The target in these notes is an isochorismatase family protein from Rhodospirillales, possibly one domain of a longer protein.

Target sequence: MLMNKNDSILLIIDVQENLAPAQESPREVINGCASLLNVAKKLSIPFLIAEQDRSKFGPTMIDLRNVLGDDGAYFEKDTLSCYKNDNIRCAIEKSGKKQLIIAGLETHLCVLQTAIDFAEAGYNVFVVADSSSSRNGMQSVMGVQRLLRNGVDVVTREMVMFEWMDQSGSPLFNELWERRP

The starting binder was an antibody Fv, a heavy chain (H:) paired with a light chain (L:).

Starting design, both chains: VH: DVQLQESGPSLVKPSQTLSLTCSVTGDSFTSDGWSWIRKFPGNRLEYMGYVFFYGATKYNPSLKSRISITRDTSKNQYYLDLNSVTTEDTATYYCANRGGEYWGQGTLVTVSA VL: DIVLTQSPATLSVTPGNSVSLSCRASQSVNKFLHWYQQKSHESPRLLIKYANLRESGIPSRFSGSGSGTDFTLSINSVETEDFGMYFCQQRNSFPRTFGGGTKLEIK

Structure prediction before any mutation:
Amino acid sequence: MLMNKNDSILLIIDVQENLAPAQESPREVINGCASLLNVAKKLSIPFLIAEQDRSKFGPTMIDLRNVLGDDGAYFEKDTLSCYKNDNIRCAIEKSGKKQLIIAGLETHLCVLQTAIDFAEAGYNVFVVADSSSSRNGMQSVMGVQRLLRNGVDVVTREMVMFEWMDQSGSPLFNELWERRP
Amino acid sequence: DVQLQESGPSLVKPSQTLSLTCSVTGDSFTSDGWSWIRKFPGNRLEYMGYVFFYGATKYNPSLKSRISITRDTSKNQYYLDLNSVTTEDTATYYCANRGGEYWGQGTLVTVSA
Amino acid sequence: DIVLTQSPATLSVTPGNSVSLSCRASQSVNKFLHWYQQKSHESPRLLIKYANLRESGIPSRFSGSGSGTDFTLSINSVETEDFGMYFCQQRNSFPRTFGGGTKLEIK
Repeated sequence: MLMNKNDSILLIIDVQENLAPAQESPREVINGCASLLNVAKKLSIPFLIAEQDRSKFGPTMIDLRNVLGDDGAYFEKDTLSCYKNDNIRCAIEKSGKKQLIIAGLETHLCVLQTAIDFAEAGYNVFVVADSSSSRNGMQSVMGVQRLLRNGVDVVTREMVMFEWMDQSGSPLFNELWERRP
Repeated sequence: DVQLQESGPSLVKPSQTLSLTCSVTGDSFTSDGWSWIRKFPGNRLEYMGYVFFYGATKYNPSLKSRISITRDTSKNQYYLDLNSVTTEDTATYYCANRGGEYWGQGTLVTVSA
Repeated sequence: DIVLTQSPATLSVTPGNSVSLSCRASQSVNKFLHWYQQKSHESPRLLIKYANLRESGIPSRFSGSGSGTDFTLSINSVETEDFGMYFCQQRNSFPRTFGGGTKLEIK
């Protein structure tokens, strides 16, 4: 199905200062997640930011924190799957949204486990592959293959943004169109 | 579409608690969150605070511990409680969604002995 | 708290002419600056989000620009329905704060 801004919630997973630099494509993940958050804010799409063990892995990257302004609310977890964290799961449930858009780190670990758990719970789950990464490419590739086999859609950042927009002519559409890489 | 309406007393005595209700109609659920804003005589606006859709709150430090914003999602209602009011709390009170796209019509509350 | 200073306090204009309203922040608010219109006896109406993003349903004669500390709301060819108060609001740092407003009135 296509993503709909009125039925979507965005989950950014573990884009943290002591994890992101070690990834295969750190700038793609950081810039992609920052862009997704910026568009979600402008479209009033709810979002959550997960952090694995903040004392060990540090806070969410400054690049993302700077996009959020006073909207930043960070959910710390010690589980790999966000579904197994009561606070994150309940916040997603309280949104009433059926489409869960996931990006972040690592494609084959927290991203994969979260996506599969929510898909099994009945969500329409979309993993943004070009805003997600692993430490090496084989893990990313196999993570994506496994997601596809388990009823999870794998999409790009542009697919997300332009499916949410769905019509041309607005100032935000024109801004996104002009900034395409 | 979404409509918001404030209700509550128009007159409150000093030292009492001001309690207002925001009723939301049109869409029975929103994932944004809800806020209270007030406008003083002389056109000064003050952002009082908000509650996220998942229940967390942020309150303006200027209100210290006097403010409470709560919700009843089964009734689509959001509440403001402001304790220990003084005449300086006389204002028009608005509820709005956190994004600021939808506002109630406002209700004037006068604090007077 | 971040202080927003709006100027001028009052702006008199003949319908059909264009105007610019200024909002200046005491420290950087990045692009997290929004503009509201409030007419007499009405609630505030969101015009511009994030400095330059026009809200759905707002006429194209309204536009916003700026970042950091200096922001401008522009109204091309003012119409009679545009008279009223205009407020800026920052959402970079909590508490969110408003400017003192600019009154747009008929000349």

Every structure described here was modelled, and every binding outcome was predicted by scoring those modelled interfaces; nothing was measured. Residues are numbered sequentially along each chain, not by an antibody scheme.

In the starting model, the two chains shared an acidic loop on the target, centered on Asp70 and Asp71. H:Arg98 formed a salt bridge with target Asp71, and L:Arg96 formed salt bridges with both aspartates. H:Tyr50 and H:Lys58 hydrogen-bonded to the backbone of Asp70, while L:Arg91 and L:Asn92 met that same backbone through their own. To one side, H:Phe53 and H:Tyr54 of CDR-H2 covered a patch including target Pro46, Leu48, Phe75, Ala91 and Ser95. To the other, L:Phe32 sat on Val67, Leu68 and Gly69, and L:Tyr50 and L:Leu53 lay along the helix carrying Lys41 and Lys42. Each design below was compared with the baseline, meaning the best design so far.

The first design carried a single change, H:Y50H, in CDR-H2. For the H:Y50H design, binding to the target probably improved, and it became the baseline. The contacts did not explain why: the tyrosine had hydrogen-bonded to the backbone of target Asp70, and the smaller histidine made no steady contact at all.

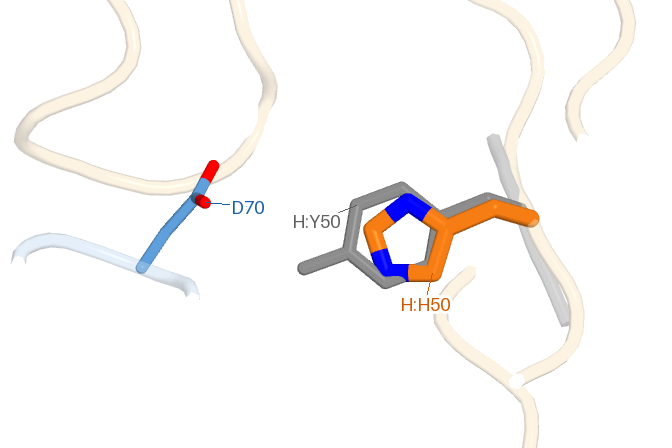
H:Y50H beside target Asp70, with the old side chain in gray, the new one in orange and target residues in blue. Dashes in these pictures mark polar contacts in a single prediction; the description keeps to bonds found in a majority of the models.

Next came H:F29V + L:R96I. This design was predicted to be a far weaker binder than the baseline, which stayed in place. H:Phe29, in CDR-H1, had no steady contact to lose. L:Arg96, in CDR-L3, had packed on target Asp70 and paired with both Asp70 and Asp71. Neither new side chain could be placed reliably, but isoleucine has no charge to offer two aspartates, which may account for much of the loss.

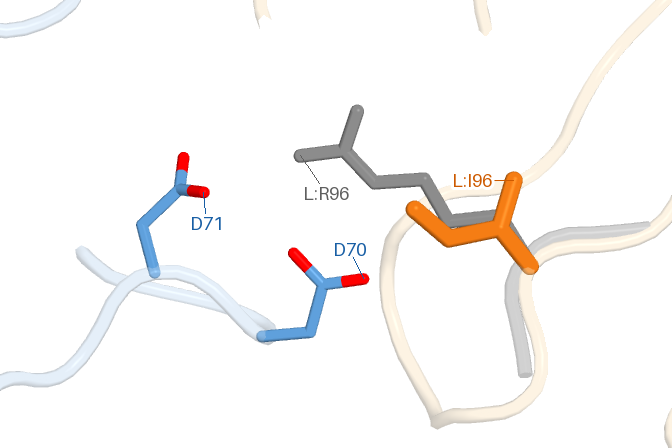
L:R96I near target Asp70 and Asp71, with the variant laid onto the earlier design's pose.

The following design paired two changes in CDR-L3, L:N92W + L:R96K. Due to L:N92W + L:R96K, the interaction was, by prediction, severely undermined, and the baseline was kept. L:Asn92 had made a backbone-to-backbone hydrogen bond with target Asp70, beside the salt bridges of L:Arg96. The model gave no dependable position for either replacement. Lysine keeps the positive charge, so charge alone was evidently not enough to rescue this pair; the bulk of tryptophan may have been part of the problem, but the two changes were not separated.

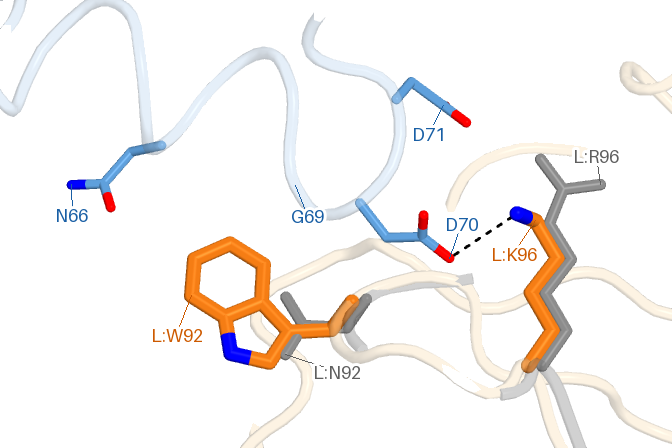
L:N92W and L:R96K near target Asn66, Gly69, Asp70 and Asp71.

H:F53H + L:N92D changed one residue in CDR-H2 and one in CDR-L3. For this design, binding to the target probably deteriorated by a wide margin, and the baseline did not move. In the baseline, H:Phe53 packed on target Ile9, Pro46, Lys94 and Ser95. Histidine kept only Ser95 from that set, though it gained a hydrogenbond to the backbone of Ala91. L:Asp92 kept the backbone pairing with Asp70. Histidine is smaller and more polar than phenylalanine, so it probably filled this patch less well, but the new negative charge near Asp70 could also have contributed.

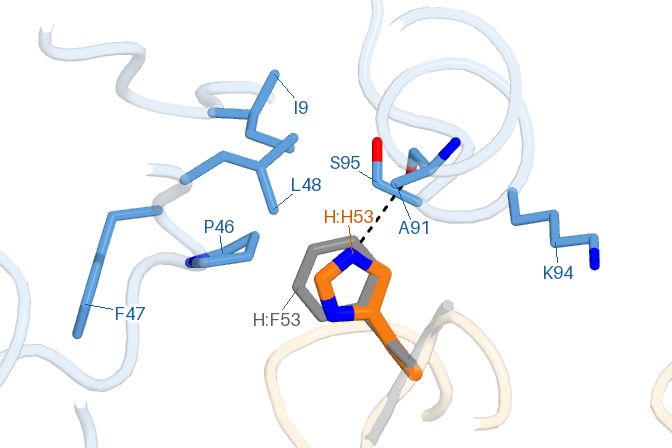
H:F53H near target Ile9, Pro46, Phe47, Leu48, Ala91, Lys94 and Ser95.

L:S93K + L:F94T altered two neighbors in CDR-L3. The resulting design was predicted to be no different from the baseline in binding, and it was not carried forward. Both original residues only grazed target Asp70. L:Lys93 did no more than that, while L:Thr94 gained a hydrogen bond to Asp70. Elsewhere, H:Lys58 picked up the backbone of Gly72, and L:Phe32 lost its packing on Leu68. Gains and losses perhaps offset each other.

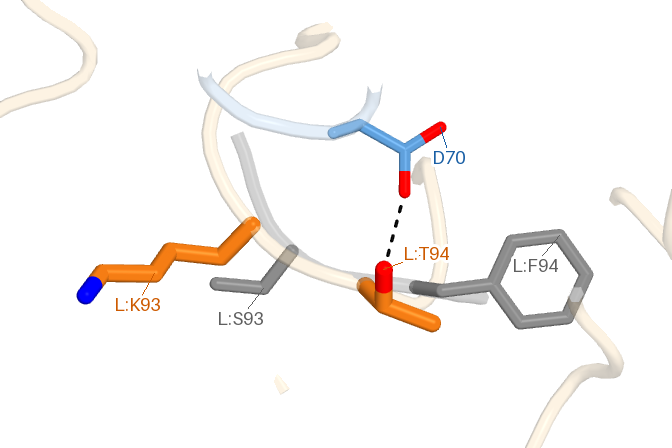
L:S93K and L:F94T beside target Asp70.

H:F29Q + L:R96T returned to two positions already seen. Due to H:F29Q + L:R96T, the interaction was expected to be greatly undermined, so the baseline stood. H:Phe29 again had no steady contact to give up, whereas L:Arg96 had its salt bridges to target Asp70 and Asp71. The new side chains could not be placed with confidence. Threonine is short and uncharged, so it could not replace those salt bridges, a likely reason for the drop.

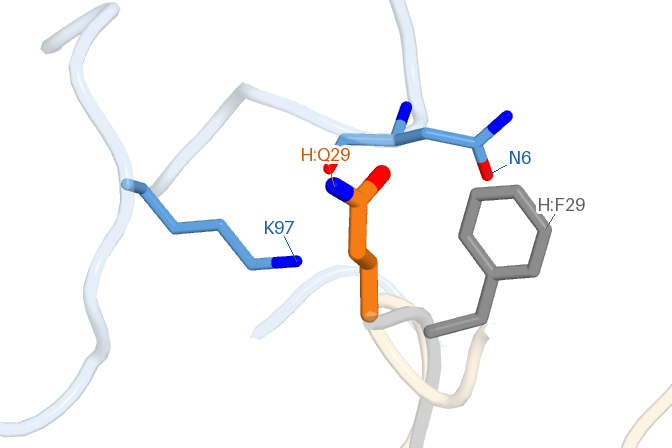
H:F29Q near target Asn6 and Lys97.

H:G99Q + L:R91Q made one change in each chain's third CDR. For this design, binding to the target probably improved, and it became the new baseline. H:Gly99 had made no steady contact; H:Gln99 packed on target Ser44. L:Gln91 kept the backbone pairing with Asp70 that L:Arg91 had made and added a hydrogen bond to Asp71. L:Leu53 also gained packing on Leu172. The added contacts fit the gain, but they cannot say which change mattered more.

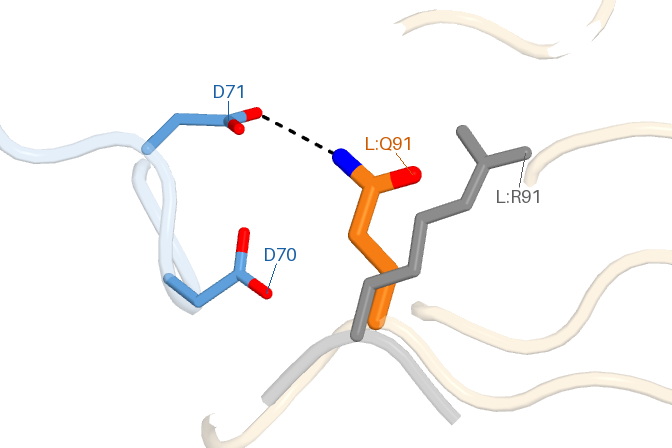
L:R91Q near target Asp70 and Asp71.

L:F32N + L:N92S changed CDR-L1 and CDR-L3 together. This design was predicted to be a stronger binder than the baseline, and it took over that role. L:Phe32 had packed on target Val67, Leu68 and Gly69. L:Asn32 gave up that packing and instead hydrogen-bonded to Lys41 and to the backbone of Asn66. L:Ser92 kept the backbone pairing with Asp70. A polar side chain may suit this spot because polar partners lie within reach, though the share owed to serine is unknown.

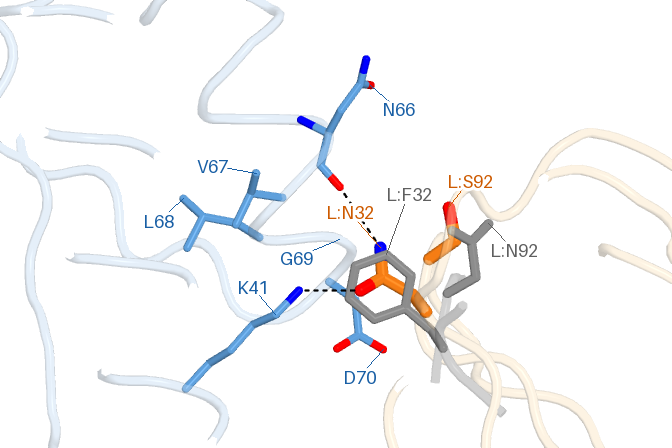
L:F32N and L:N92S near target Lys41, Asn66, Val67, Leu68, Gly69 and Asp70.

H:F53M + L:S92F was tried next. Due to H:F53M + L:S92F, the interaction was, by prediction, heavily undermined, and the baseline was retained. H:Met53 still packed on target Pro46 and Ser95 but lost Ile9 and Lys94. L:Phe92 kept its backbone bond to Asp70 and added packing on Gly69. Around it, however, L:Leu53 lost Pro171 and Leu172, and L:Arg96 no longer packed on Asp70. The large phenylalanine may have disturbed its surroundings, but H:F53M cannot be excluded as a cause.

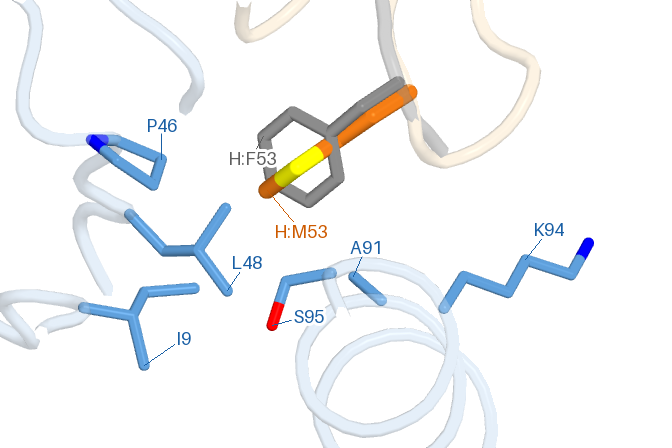
H:F53M near target Ile9, Pro46, Leu48, Ala91, Lys94 and Ser95.

H:T30Y + L:R96G combined a change in CDR-H1 with one in CDR-L3. For this design, binding to the target probably deteriorated sharply, and the baseline remained. H:Thr30 had only brushed target Asn6 and Lys97, and H:Tyr30 packed on Asn6. L:Gly96 made no steady contact, so both salt bridges were gone, and L:Gln91 lost its hydrogen bond to Asp71. Glycine has no side chain to answer the acidic pair, which probably outweighed the new tyrosine contact.

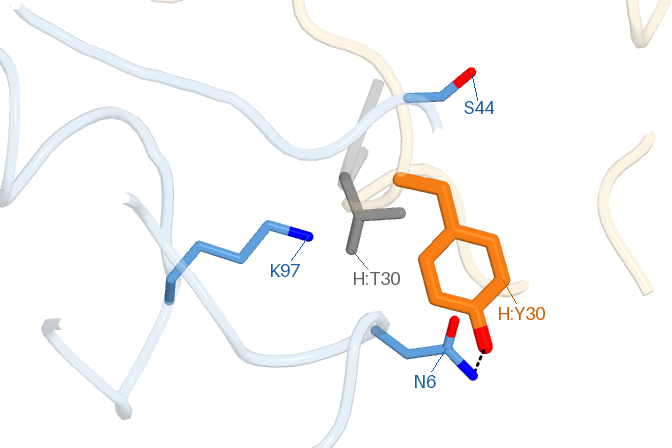
H:T30Y near target Asn6, Ser44 and Lys97.

H:H50Y + H:F52R placed two changes in CDR-H2, one of them restoring the original tyrosine. The design was predicted to be a stronger binder than the baseline, and it became the new one. H:His50 had made no steady contact. H:Tyr50 now packed on target Asp70 and hydrogen-bonded to both its side chain and its backbone. H:Phe52 had hardly met Asp71, while H:Arg52 hydrogen-bonded to the backbone of Asp71 and Gly72. H:Lys58 exchanged its bond to the Asp70 backbone for a salt bridge with that residue, and L:Arg96 kept its salt bridges but not its packing. A positive side chain suits this acidic loop, but the two changes were not tested apart.

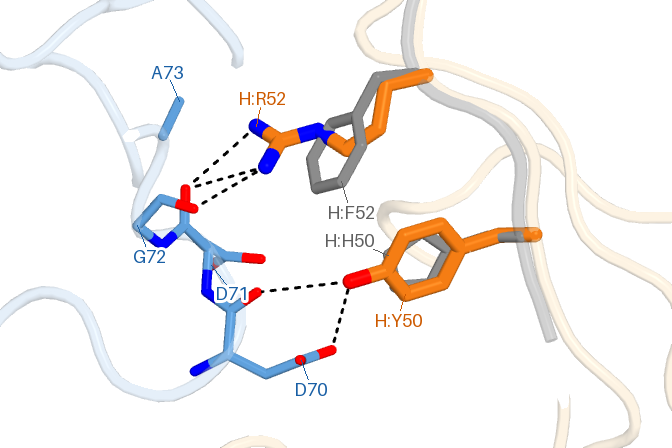
H:H50Y and H:F52R near target Asp70, Asp71, Gly72 and Ala73.

H:F53L + H:Y54T replaced both aromatic residues of the CDR-H2 patch. Due to H:F53L + H:Y54T, the interaction was probably undermined, and the baseline was kept. H:Leu53 packed only on target Ser95, losing Pro46 and Lys94. H:Thr54 kept Ala91 but lost Leu48, Ala73 and Phe75. H:Thr30 gained contacts with Asn6 and Ile45, while H:Tyr50 and H:Arg52 each lost part of their hold on the acidic loop. Smaller side chains probably left this patch less well covered.

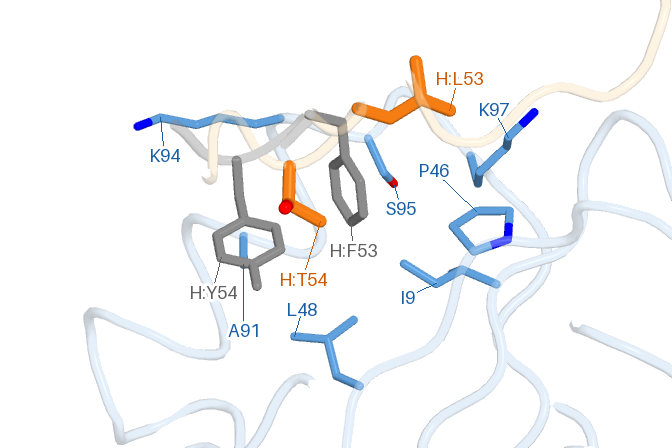
H:F53L and H:Y54T near target Ile9, Pro46, Leu48, Ala91, Lys94, Ser95 and Lys97.

H:Y54L + L:N30F came next. For this design, binding to the target probably deteriorated, and by a large step, so the baseline was unchanged. H:Leu54 held Ala91 and reached Lys94 but lost target Leu48, Ala73 and Phe75. L:Phe30 packed on Asn66 just as L:Asn30 had. H:Tyr50 lost its bond to the Asp70 backbone, and H:Phe53 lost Pro46 and Ser95. Leucine is greasy but lacks the flat ring of tyrosine, which may be what the patch was missing.

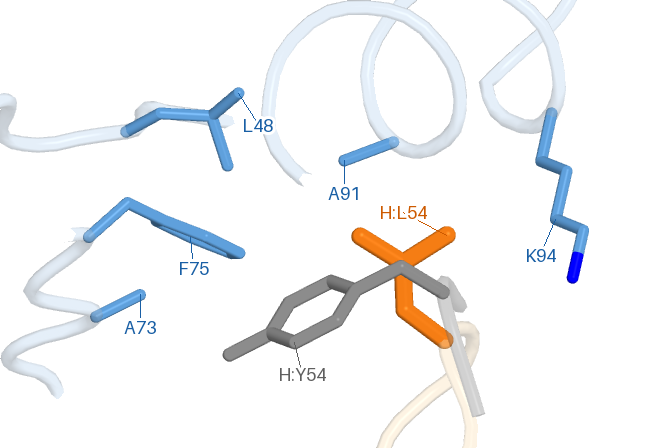
H:Y54L near target Leu48, Ala73, Phe75, Ala91 and Lys94.

L:Y50L + L:F94G trimmed two aromatic residues on the light chain. This design was predicted to be no different from the baseline in binding, and the baseline stayed. L:Leu50 packed on target Lys41 and Lys42, as L:Tyr50 had. L:Phe94 had packed on Asp70, and L:Gly94 merely touched it. Leucine seems to have been large enough to cover the lysines.

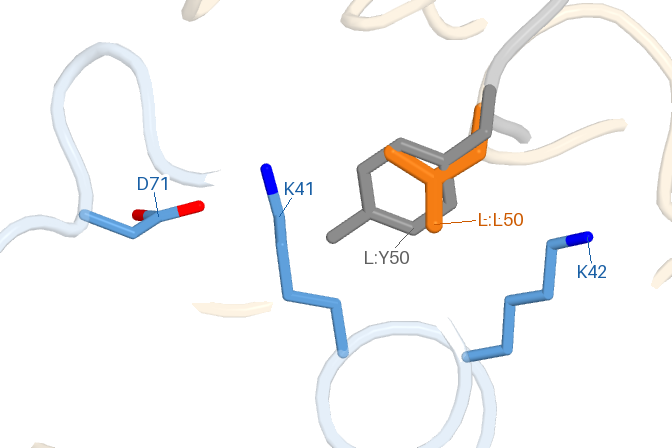
L:Y50L near target Lys41, Lys42 and Asp71.

L:N30Q + L:F94T followed. Due to L:N30Q + L:F94T, the interaction was predicted to be undermined, and the baseline was retained. L:Gln30 still packed on target Asn66, and L:Thr94 exchanged packing on Asp70 for a hydrogen bond to it. H:Lys58 and L:Arg96 gained contacts, while H:Tyr50, H:Arg52 and H:Tyr54 each lost one. This mixed balance does not clearly explain the decline.

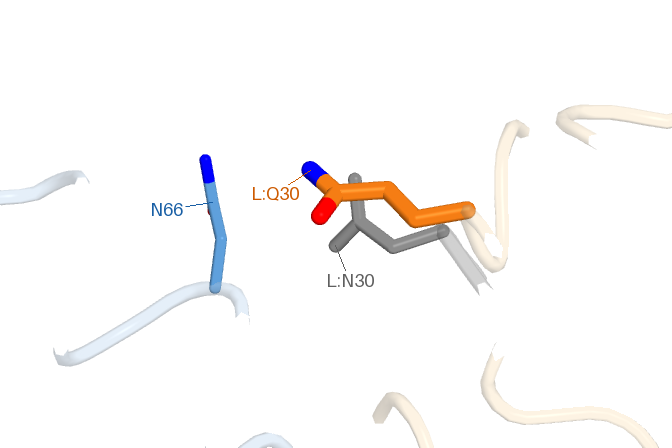
L:N30Q beside target Asn66.

The best design overall was therefore the one that introduced H:H50Y + H:F52R on top of the earlier accepted changes. It was predicted to bind far better than the starting design, with a confidently modelled interface. Relative to the start, it carried H:F52R, H:G99Q, L:F32N, L:R91Q and L:N92S, with tyrosine back at H:50.

Final design, both chains: VH: DVQLQESGPSLVKPSQTLSLTCSVTGDSFTSDGWSWIRKFPGNRLEYMGYVRFYGATKYNPSLKSRISITRDTSKNQYYLDLNSVTTEDTATYYCANRQGEYWGQGTLVTVSA VL: DIVLTQSPATLSVTPGNSVSLSCRASQSVNKNLHWYQQKSHESPRLLIKYANLRESGIPSRFSGSGSGTDFTLSINSVETEDFGMYFCQQQSSFPRTFGGGTKLEIK

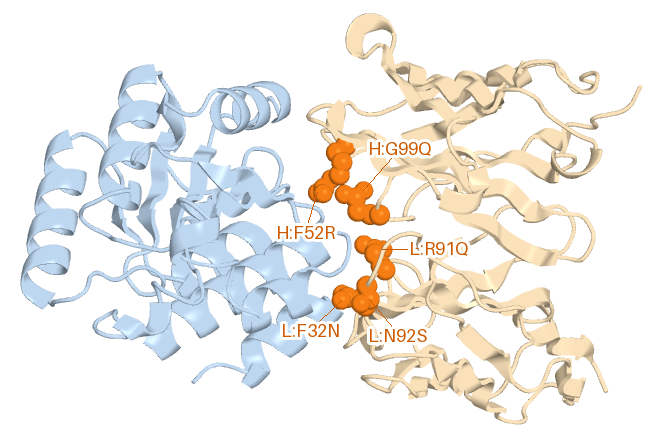
The whole final complex, with the target in pale blue, the binder in pale orange and the side chains that differ from the start as orange spheres.

What does this target want from a binder? Above all, the predictions favor an answer to its acidic loop. Arginine at L:96 met both Asp70 and Asp71, and isoleucine, lysine, threonine and glycine there all came with large predicted losses, though always alongside a second change. Arginine at H:52, a long polar side chain at L:91 and a positive one at H:58 fit the same region. At H:50 the lesson is conditional: histidine was favored over tyrosine at first, yet tyrosine returned successfully together with H:Arg52.

The second need is aromatic cover from CDR-H2. The predictions favor phenylalanine at H:53 over histidine, methionine or leucine, and tyrosine at H:54 over threonine or leucine, again with the caution that every test was paired. On the light chain, asparagine at L:32 can reach Lys41 and Asn66, and a small residue at L:92 keeps the backbone pairing with Asp70; tryptophan and phenylalanine there accompanied large losses. L:50 tolerated leucine, and L:94 looked permissive, though threonine there gave mixed results. The main things to avoid are removing arginine from L:96, shrinking the CDR-H2 aromatics and crowding L:92.